Mutating a minibinder against the CUB domain of UVS.2

The starting design was a three-helix minibinder of 67 residues, set against strands and loops of the CUB domain of embryonic protein UVS.2 from Xenopus laevis. Every structure and binding outcome here was predicted by computer, and none was measured.

The target sequence: CSNLLPYSNGMMISANYPSAYPNNANCVWLIRTPSGQVTLQFQAFDIQSSSGCVSDYIKIYDGPTKAFPVLVNRACGTGLIPLQIASTNQMLVEFVSDRAVTGTGFKATYGSI

The starting binder: SEEERARQRAMIQPALDYLLAARADLYALSPSQRRGYDPDGISYEEQRRNIEARIATAESVLRRLSQ

Predicted structure:
Amino acid sequence: CSNLLPYSNGMMISANYPSAYPNNANCVWLIRTPSGQVTLQFQAFDIQSSSGCVSDYIKIYDGPTKAFPVLVNRACGTGLIPLQIASTNQMLVEFVSDRAVTGTGFKATYGSI
Amino acid sequence: SEEERARQRAMIQPALDYLLAARADLYALSPSQRRGYDPDGISYEEQRRNIEARIATAESVLRRLSQ
């Protein structure tokens, strides 16, 4: 599950949102705005909680691959991830799920500054 | 244009919120409140560097928007 989002702004949601996200997801979204710095703002966040978010999680990187600095280390639960601002026009968002018990997922908007 | 200035001004508050959140994260990571578990093996030093970069990013954006 790989997604390229090359637009100046838009929305990204988990599969089936607002219904439960699928088990065994391993998805990435590469946000690559035409110019400026990527912004990412979550409006909904409900990822199954686990100790250290080892089961289901969102992870966000400041660049086009997982080799770039981590902006948000593994996040789960129902607290919204705060607004994120990348240092460049590229940001990578990773979503992983592994179990039958799931949440409603997430809804976020991205743009550039 | 008037519309572009309004969009730029509208970004000031979100950038400030980002800066304040990054500062709060840095404070929570401080040696006086050190937590022990990191499932990805990301070191305390790397976590600190990443948060400091977020602060620098926010400050740079705010300087640009405040001219």

On the binder's first helix, M11 rested on target I113, while Y18 lay across target L83, Q84 and I85 and hydrogen-bonded to the I85 backbone. On the second helix, Y37 touched target G52, and D40 formed salt bridges with target K59 and R74. Binder I42, in the following loop, met target V70. Along the third helix, N50 touched target P69 and hydrogen-bonded to the target's V70 backbone. Binder R54, T57 and V61 lay against target L71, I85 and I113 respectively, and R64 hydrogen-bonded to target Q37. Each round mutated the best design so far, called the parent, and was judged against it.

Round 1. The G36S variant was predicted to bind the target far better than the starting design. Neither glycine nor serine at this second-helix position held a steady contact, but the whole binder shifted. Binder Y18 let go of target L83, Q84 and the I85 backbone, while binder Q8, M11 and I12 settled onto target I113, L83 and I85 respectively. Serine restricts the backbone more than glycine does, so it may have steadied the helix in a way that favored the new seating. G36S was carried forward.

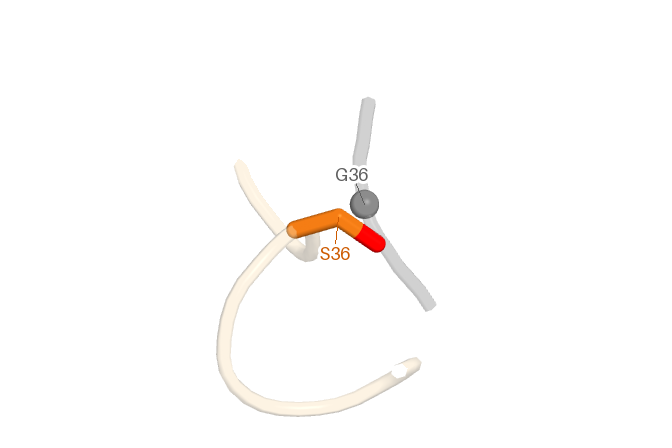
G36S, with the old binder laid onto the new pose, the old side chain in gray and the new in orange; target residues, blue in the close-ups, are too distant to be drawn here. Here and below, any dashes link polar atoms that lie close in one sampled model; the text goes by what most predictions agree on, which may be fewer bonds.

Round 2. Predicted binding after R54Q was stronger. On the third helix, arginine had leaned on target L71 and hydrogen-bonded to its backbone, and glutamine kept only the packing. Elsewhere, binder D40 recovered its salt bridge with target K59, and binder N50 its hydrogen bond to the target's V70 backbone. A shorter, neutral side chain perhaps fitted more easily beside the leucine and let these neighbors engage. This variant became the parent.

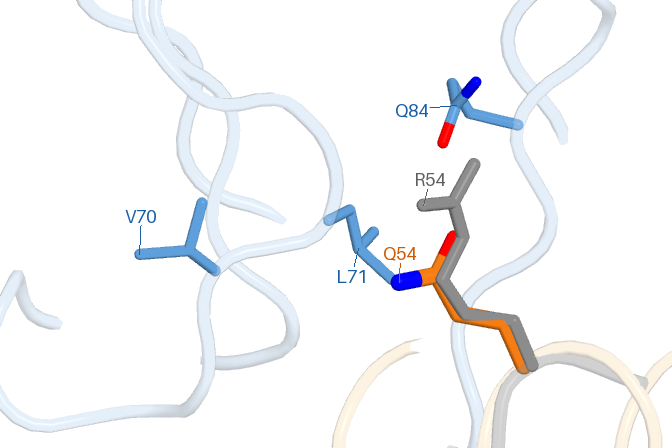
R54Q, shown with target V70, L71 and Q84.

Round 3. Following D40N+I42K+N50L, the target was predicted to be bound far more weakly than by the parent. Binder D40 had paired with target K59 and R74, whereas neutral asparagine only grazed target G52, C53 and R74. Lysine at loop position 42 touched target N73, as isoleucine had. Leucine at 50 traded the hydrogen bond to target V70 for contact with target L71, and binder M11 and Q54 came away from target L83 and L71. Removing a negative charge and adding a positive one near a basic patch was a likely cause, although no mutation was tested alone. The parent stayed.

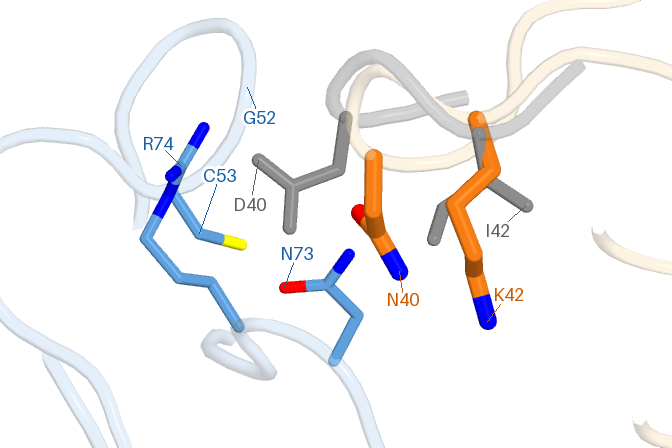
D40N+I42K, with the old binder laid onto the new pose, beside target G52, C53, N73 and R74.

Round 4. A6E in the binder was expected to leave affinity for the target about intact. Neither alanine nor glutamate at this early first-helix position made a lasting contact, so the added charge apparently had nothing to act on. The mutation was not kept.

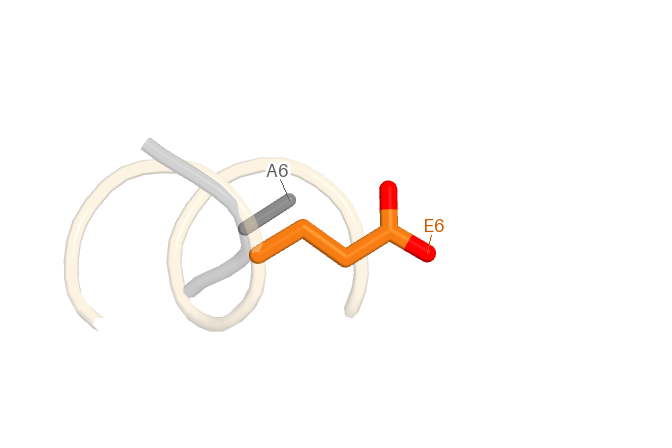
A6E, with no target residue near enough to be drawn.

Round 5. The predicted outcome for Y18I+P39V+D40A+R64E, relative to the parent, was a large loss. In the parent, Y18 had touched target P82, the P39 backbone had hydrogen-bonded to target N73, D40 had paired with target K59 and R74, and R64 had hydrogen-bonded to target Q37. The variant could not be placed reliably, so there were no new contacts to read. Losing the aspartate's charge was again a plausible contributor, but with all three helices altered, the blame could not be divided. The set was dropped.

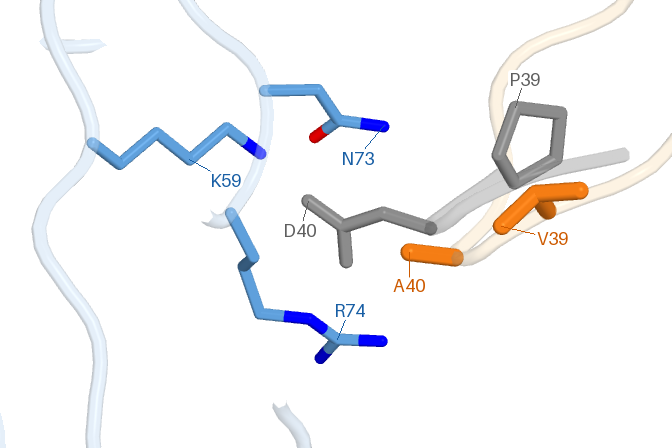
P39V+D40A, with the variant laid onto the parent's pose, near target K59, N73 and R74.

Round 6. The R35I variant was predicted to bind about as well as the parent. This second-helix position had no steady hold on the target with either the long, charged arginine or the hydrophobic isoleucine, which fitted the lack of effect. The parent was retained.

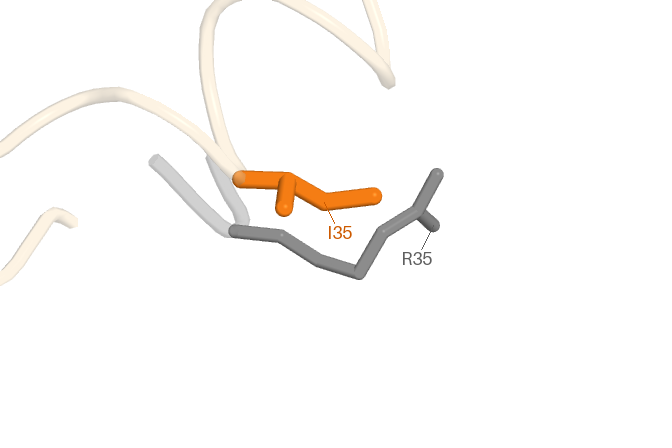
R35I, with no target residue within drawing distance.

Round 7. Computed binding after Q54Y was far weaker. Glutamine had rested on target L71, and with tyrosine the binder found no dependable pose. Arginine and glutamine, both flexible, had each been accommodated here, so the trouble may have been a broad, rigid ring that could not bend out of the target's way. Q54 remained.

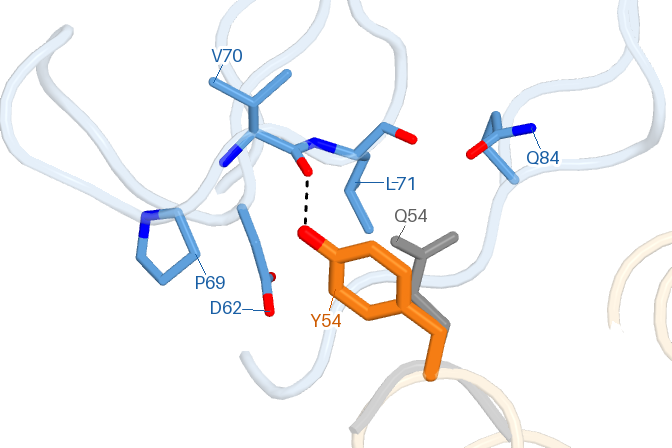
Q54Y, shown with target D62, P69, V70, L71 and Q84.

Round 8. Following L26G+Q33E+R35I+P39A, the target was predicted to be bound more tightly than by the parent. Loop position 26 and second-helix position 33 made no steady contact before or after. Alanine at 39 lost the backbone hydrogen bond that proline had made to target N73, but I35 now lay against target G52. Around it, binder S32 hydrogen-bonded to the backbone of that glycine, and binder S36 touched target G52 and R74. Glycine leaves its backbone exposed, and the second helix seemed to have nestled against it. Since R35I alone had made no clear difference, the gain presumably needed at least one of its companions. All four mutations were carried forward.

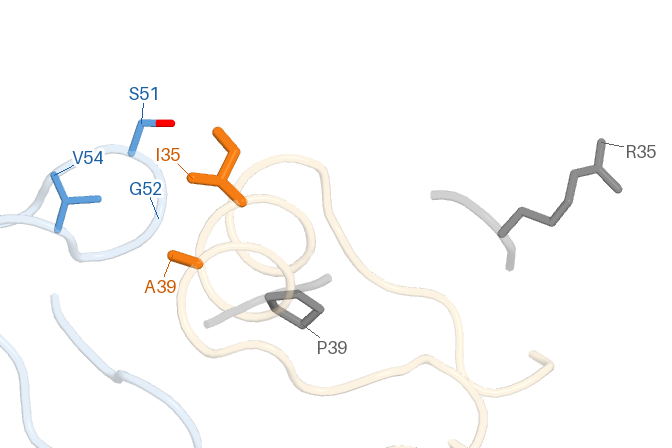
R35I+P39A, with the old binder laid onto the new pose, beside target S51, G52 and V54.

Round 9. V61I was expected to leave affinity essentially unchanged. On the third helix, valine had sat against target I113, and isoleucine kept that contact while also reaching target Q37. There appeared to be room for a slightly larger hydrophobic side chain, but little reward for it. The parent kept valine.

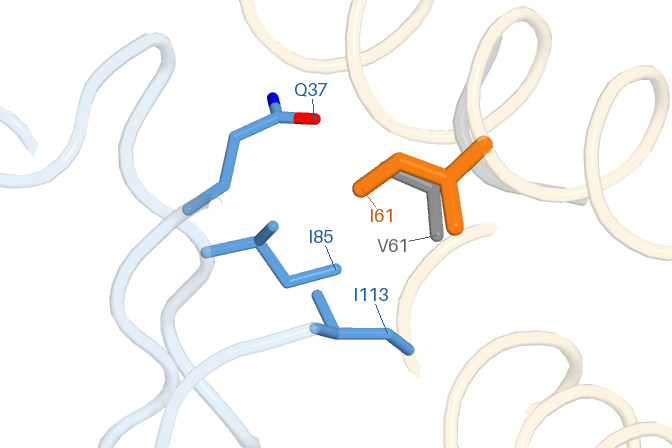
V61I, shown with target Q37, I85 and I113.

Round 10. The modelled outcome for V61R, compared with the parent, was a large loss. Arginine still touched target I113, as valine had, so the contacts alone did not explain it. Given that valine and isoleucine both suited this position, a reasonable inference was that a long, charged side chain was costly to hold against a hydrophobic surface. The mutation was discarded.

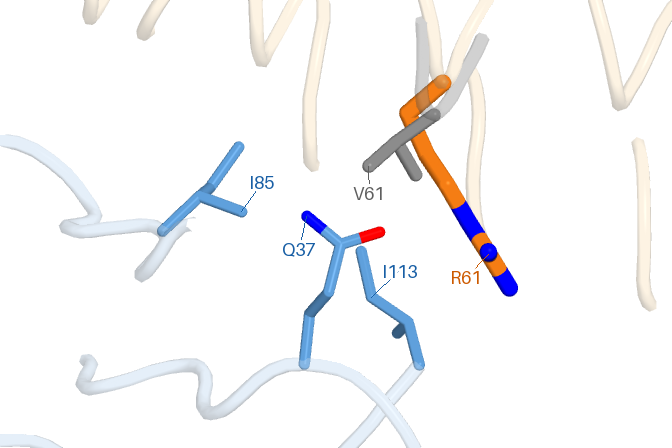
V61R, shown with target Q37, I85 and I113.

Round 11. The R64E variant was predicted to bind the target less well. Near the end of the third helix, arginine had hydrogen-bonded to target Q37, while glutamate found no regular partner. Glutamate is shorter and its charged side chain cannot donate a hydrogen bond, and either difference could have broken the link. R64 stayed.

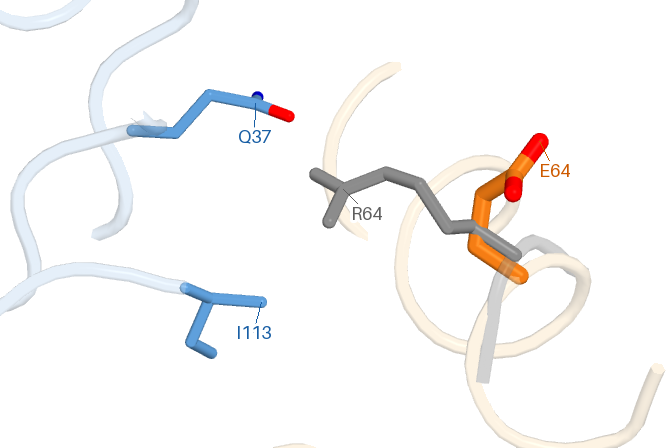
R64E, shown with target Q37 and I113.

Round 12. Predicted binding after A6E, now tried on the parent from round 8, was about the same. As before, neither residue at position 6 engaged the target, and the mutation was set aside.

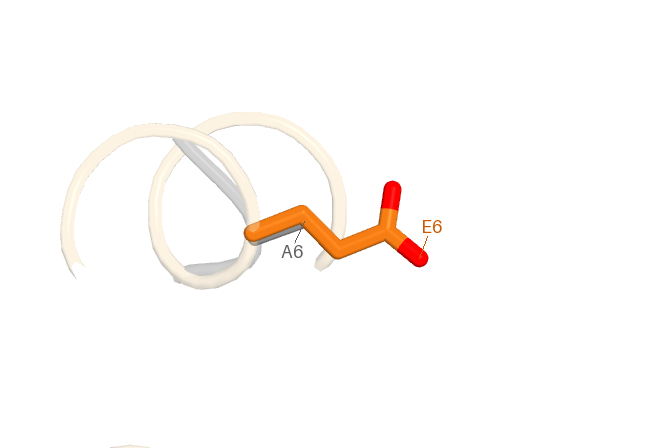
A6E, with no target residue close enough to appear.

Round 13. Following A6R+G26L+E52D+V61I, the target was expected to be held more weakly than by the parent. Binder positions 6, 26 and 52 had no steady contacts in either design, and I61 again added target Q37 to the contact with target I113. However, binder S32, I35 and S36 all lost their hold on target G52. V61I alone had been neutral, which pointed toward the other mutations. Restoring leucine at 26 may have changed how the loop presented the second helix, but that was not isolated. None of the set was kept.

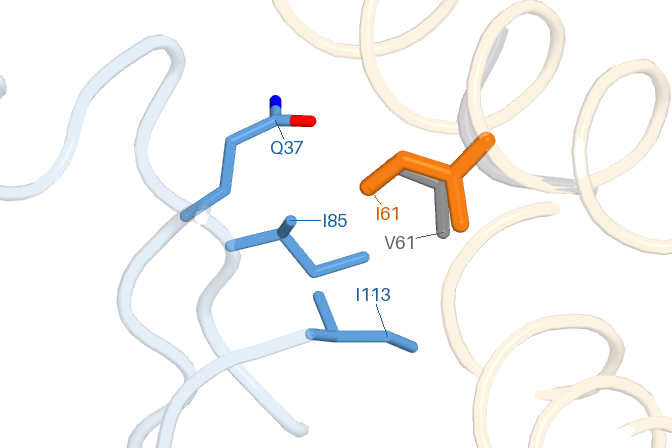
V61I, one of this round's mutations, with target Q37, I85 and I113.

Round 14. Y18H+S36G+V61I in the binder was expected to lower affinity sharply. Histidine at 18 preserved tyrosine's contact with target P82, and I61 behaved as before. Glycine at 36 gave up serine's contacts with target G52 and R74. Nearby, binder S32 lost its hydrogen bond to target G52, and binder Y37 parted from target N73. Taken with round 1, this made the return to glycine the leading suspect, though a cost from histidine could not be excluded. The parent stood.

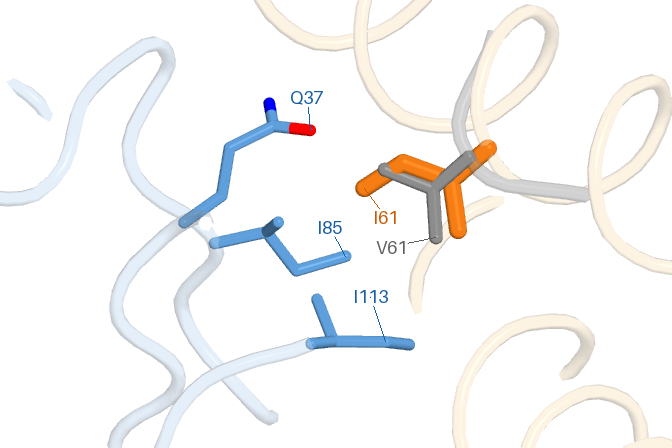
V61I from this set, beside target Q37, I85 and I113.

Round 15. The predicted outcome for E45A, set against the parent, was a wash. Neither glutamate nor alanine at this early third-helix position held on to the target, suggesting that this negative charge mattered little to the interface. The mutation was not adopted.

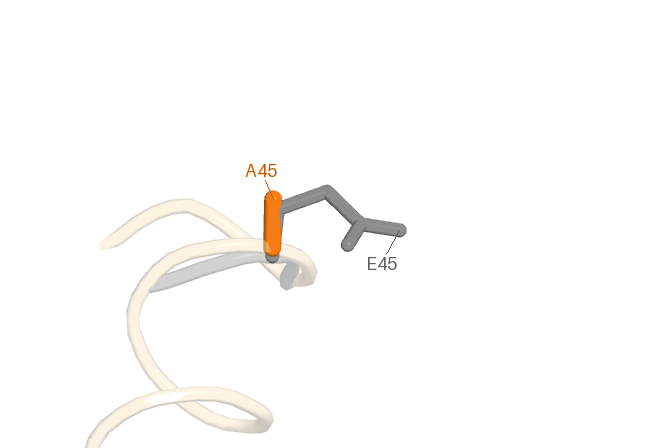
E45A, with no target residue near enough to be shown.

Round 16. The Q8I+I12M+A15W variant was predicted to bind far worse. All three positions lay on the contact face of the first helix. Binder Q8 had rested on target I113, whereas isoleucine only brushed target L83 and I113. Binder I12 had spanned target I85 and I113, and methionine kept only I85. Binder A15 had sat on target L83, while tryptophan reached to target V72, P82 and Q84 instead. The changes spread: binder M11, Q54 and V61 gained interactions with target Q41, L71 and I85, and binder Y18 and T57 left target P82 and I85. The added bulk may have disturbed a close fit, although no single mutation could be blamed. The set was dropped.

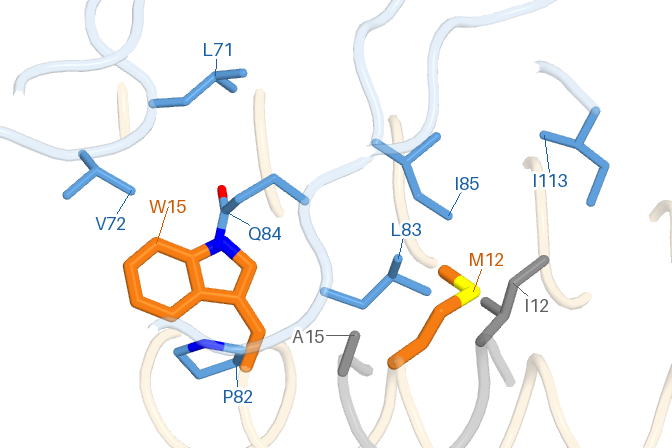
I12M+A15W, shown with target V72, P82, L83, Q84, I85 and I113.

Round 17. Modelled binding after I12K was far weaker. Isoleucine had lain against target I85 and I113, and the lysine variant could not be positioned with any certainty. As with V61R, the likely difficulty was a charge placed on this hydrophobic patch, where it would shed water without finding a partner. I12 was retained.

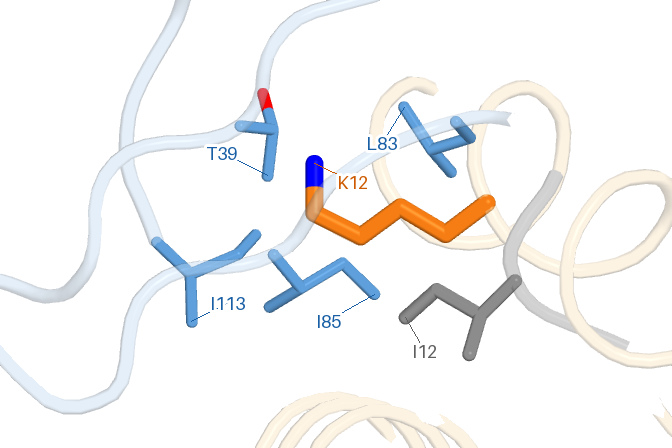
I12K, shown with target T39, L83, I85 and I113.

Round 18. Following A6E+A22I+Q47Y, the target was predicted to be bound better than by the parent. Positions 6 and 22 on the first helix and 47 on the third made no steady target contact before or after. Elsewhere, binder Q54 gained a hydrogen bond to the backbone of target L71. A6E alone had been neutral, so the larger side chains at 22 or 47 may have adjusted how the helices sat together, but the contacts did not show how. All three mutations were carried forward.

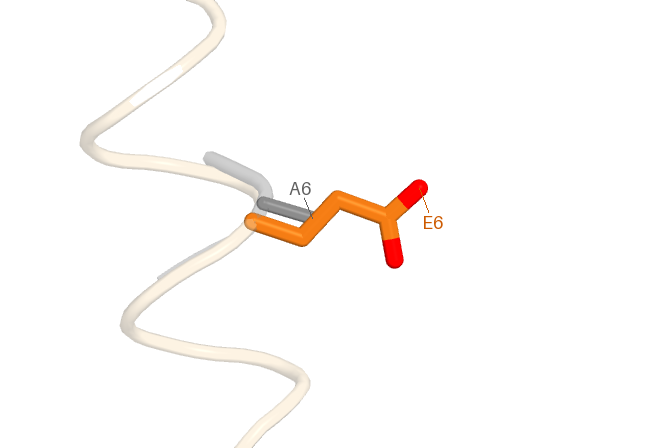
A6E from this set, with no target residue close enough to be drawn.

Round 19. I12L was expected to leave affinity about where it was. Leucine kept isoleucine's contacts with target I85 and I113 and also touched target L83. Alongside the lysine result, this suggested that hydrophobic character mattered more here than the exact branching. The parent kept isoleucine.

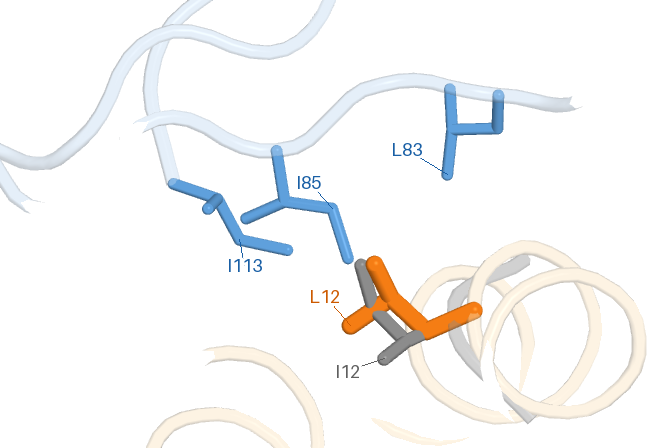
I12L, shown with target L83, I85 and I113.

The best design overall came from round 18 and carried A6E+A22I+L26G+Q33E+R35I+G36S+P39A+Q47Y+R54Q. It was predicted to bind far better than the starting design, with a confidently modelled interface.

Its sequence: SEEERERQRAMIQPALDYLLAIRADGYALSPSERISYDADGISYEEYRRNIEAQIATAESVLRRLSQ

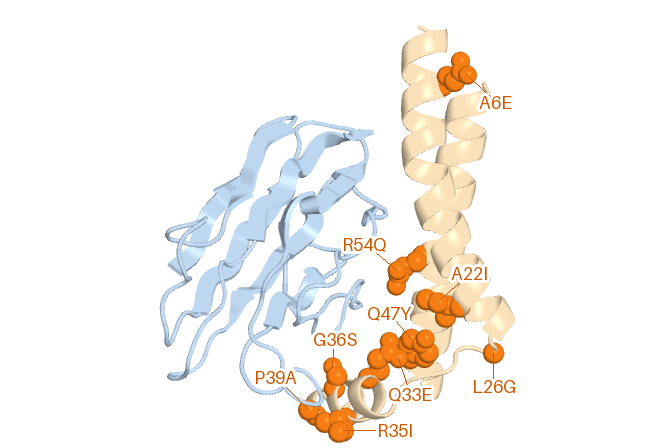
The whole final complex, with the target in pale blue, the binder in pale orange and the side chains that differ from the start as orange spheres.

The predictions favored a binder that covered the target's hydrophobic L83, I85 and I113 with uncharged side chains of modest size, here Q8, M11, I12, A15, T57 and V61, with Y18 alongside on target P82. Isoleucine or leucine served at binder position 12, and valine or isoleucine at 61. At the edge of that patch, arginine was preferred to glutamate at 64, where in the best design it hydrogen-bonded to target Q37 and the backbone of target I113.

On the more polar side, the favored designs kept an aspartate at binder position 40, facing target K59 and R74, although it was only ever replaced together with other residues. Serine was strongly preferred to glycine at 36. In the best design, binder S32, I35 and S36 gathered around target G52, and binder S36, Y37, D40 and I42 around target N73. Glutamine was the best residue tried at 54, where it could both lie against target L71 and bond to its backbone. Some predicted gains came from positions with no direct contact, so residues that may set the helices in place also deserved attention.

The predictions argued against a positive charge at binder position 12 or 61, tyrosine at 54, glutamate at 64 and glycine at 36. With less certainty, because the mutations came in groups, they also argued against removing the acid at 40 or crowding the first helix's contact face with a bulky side chain.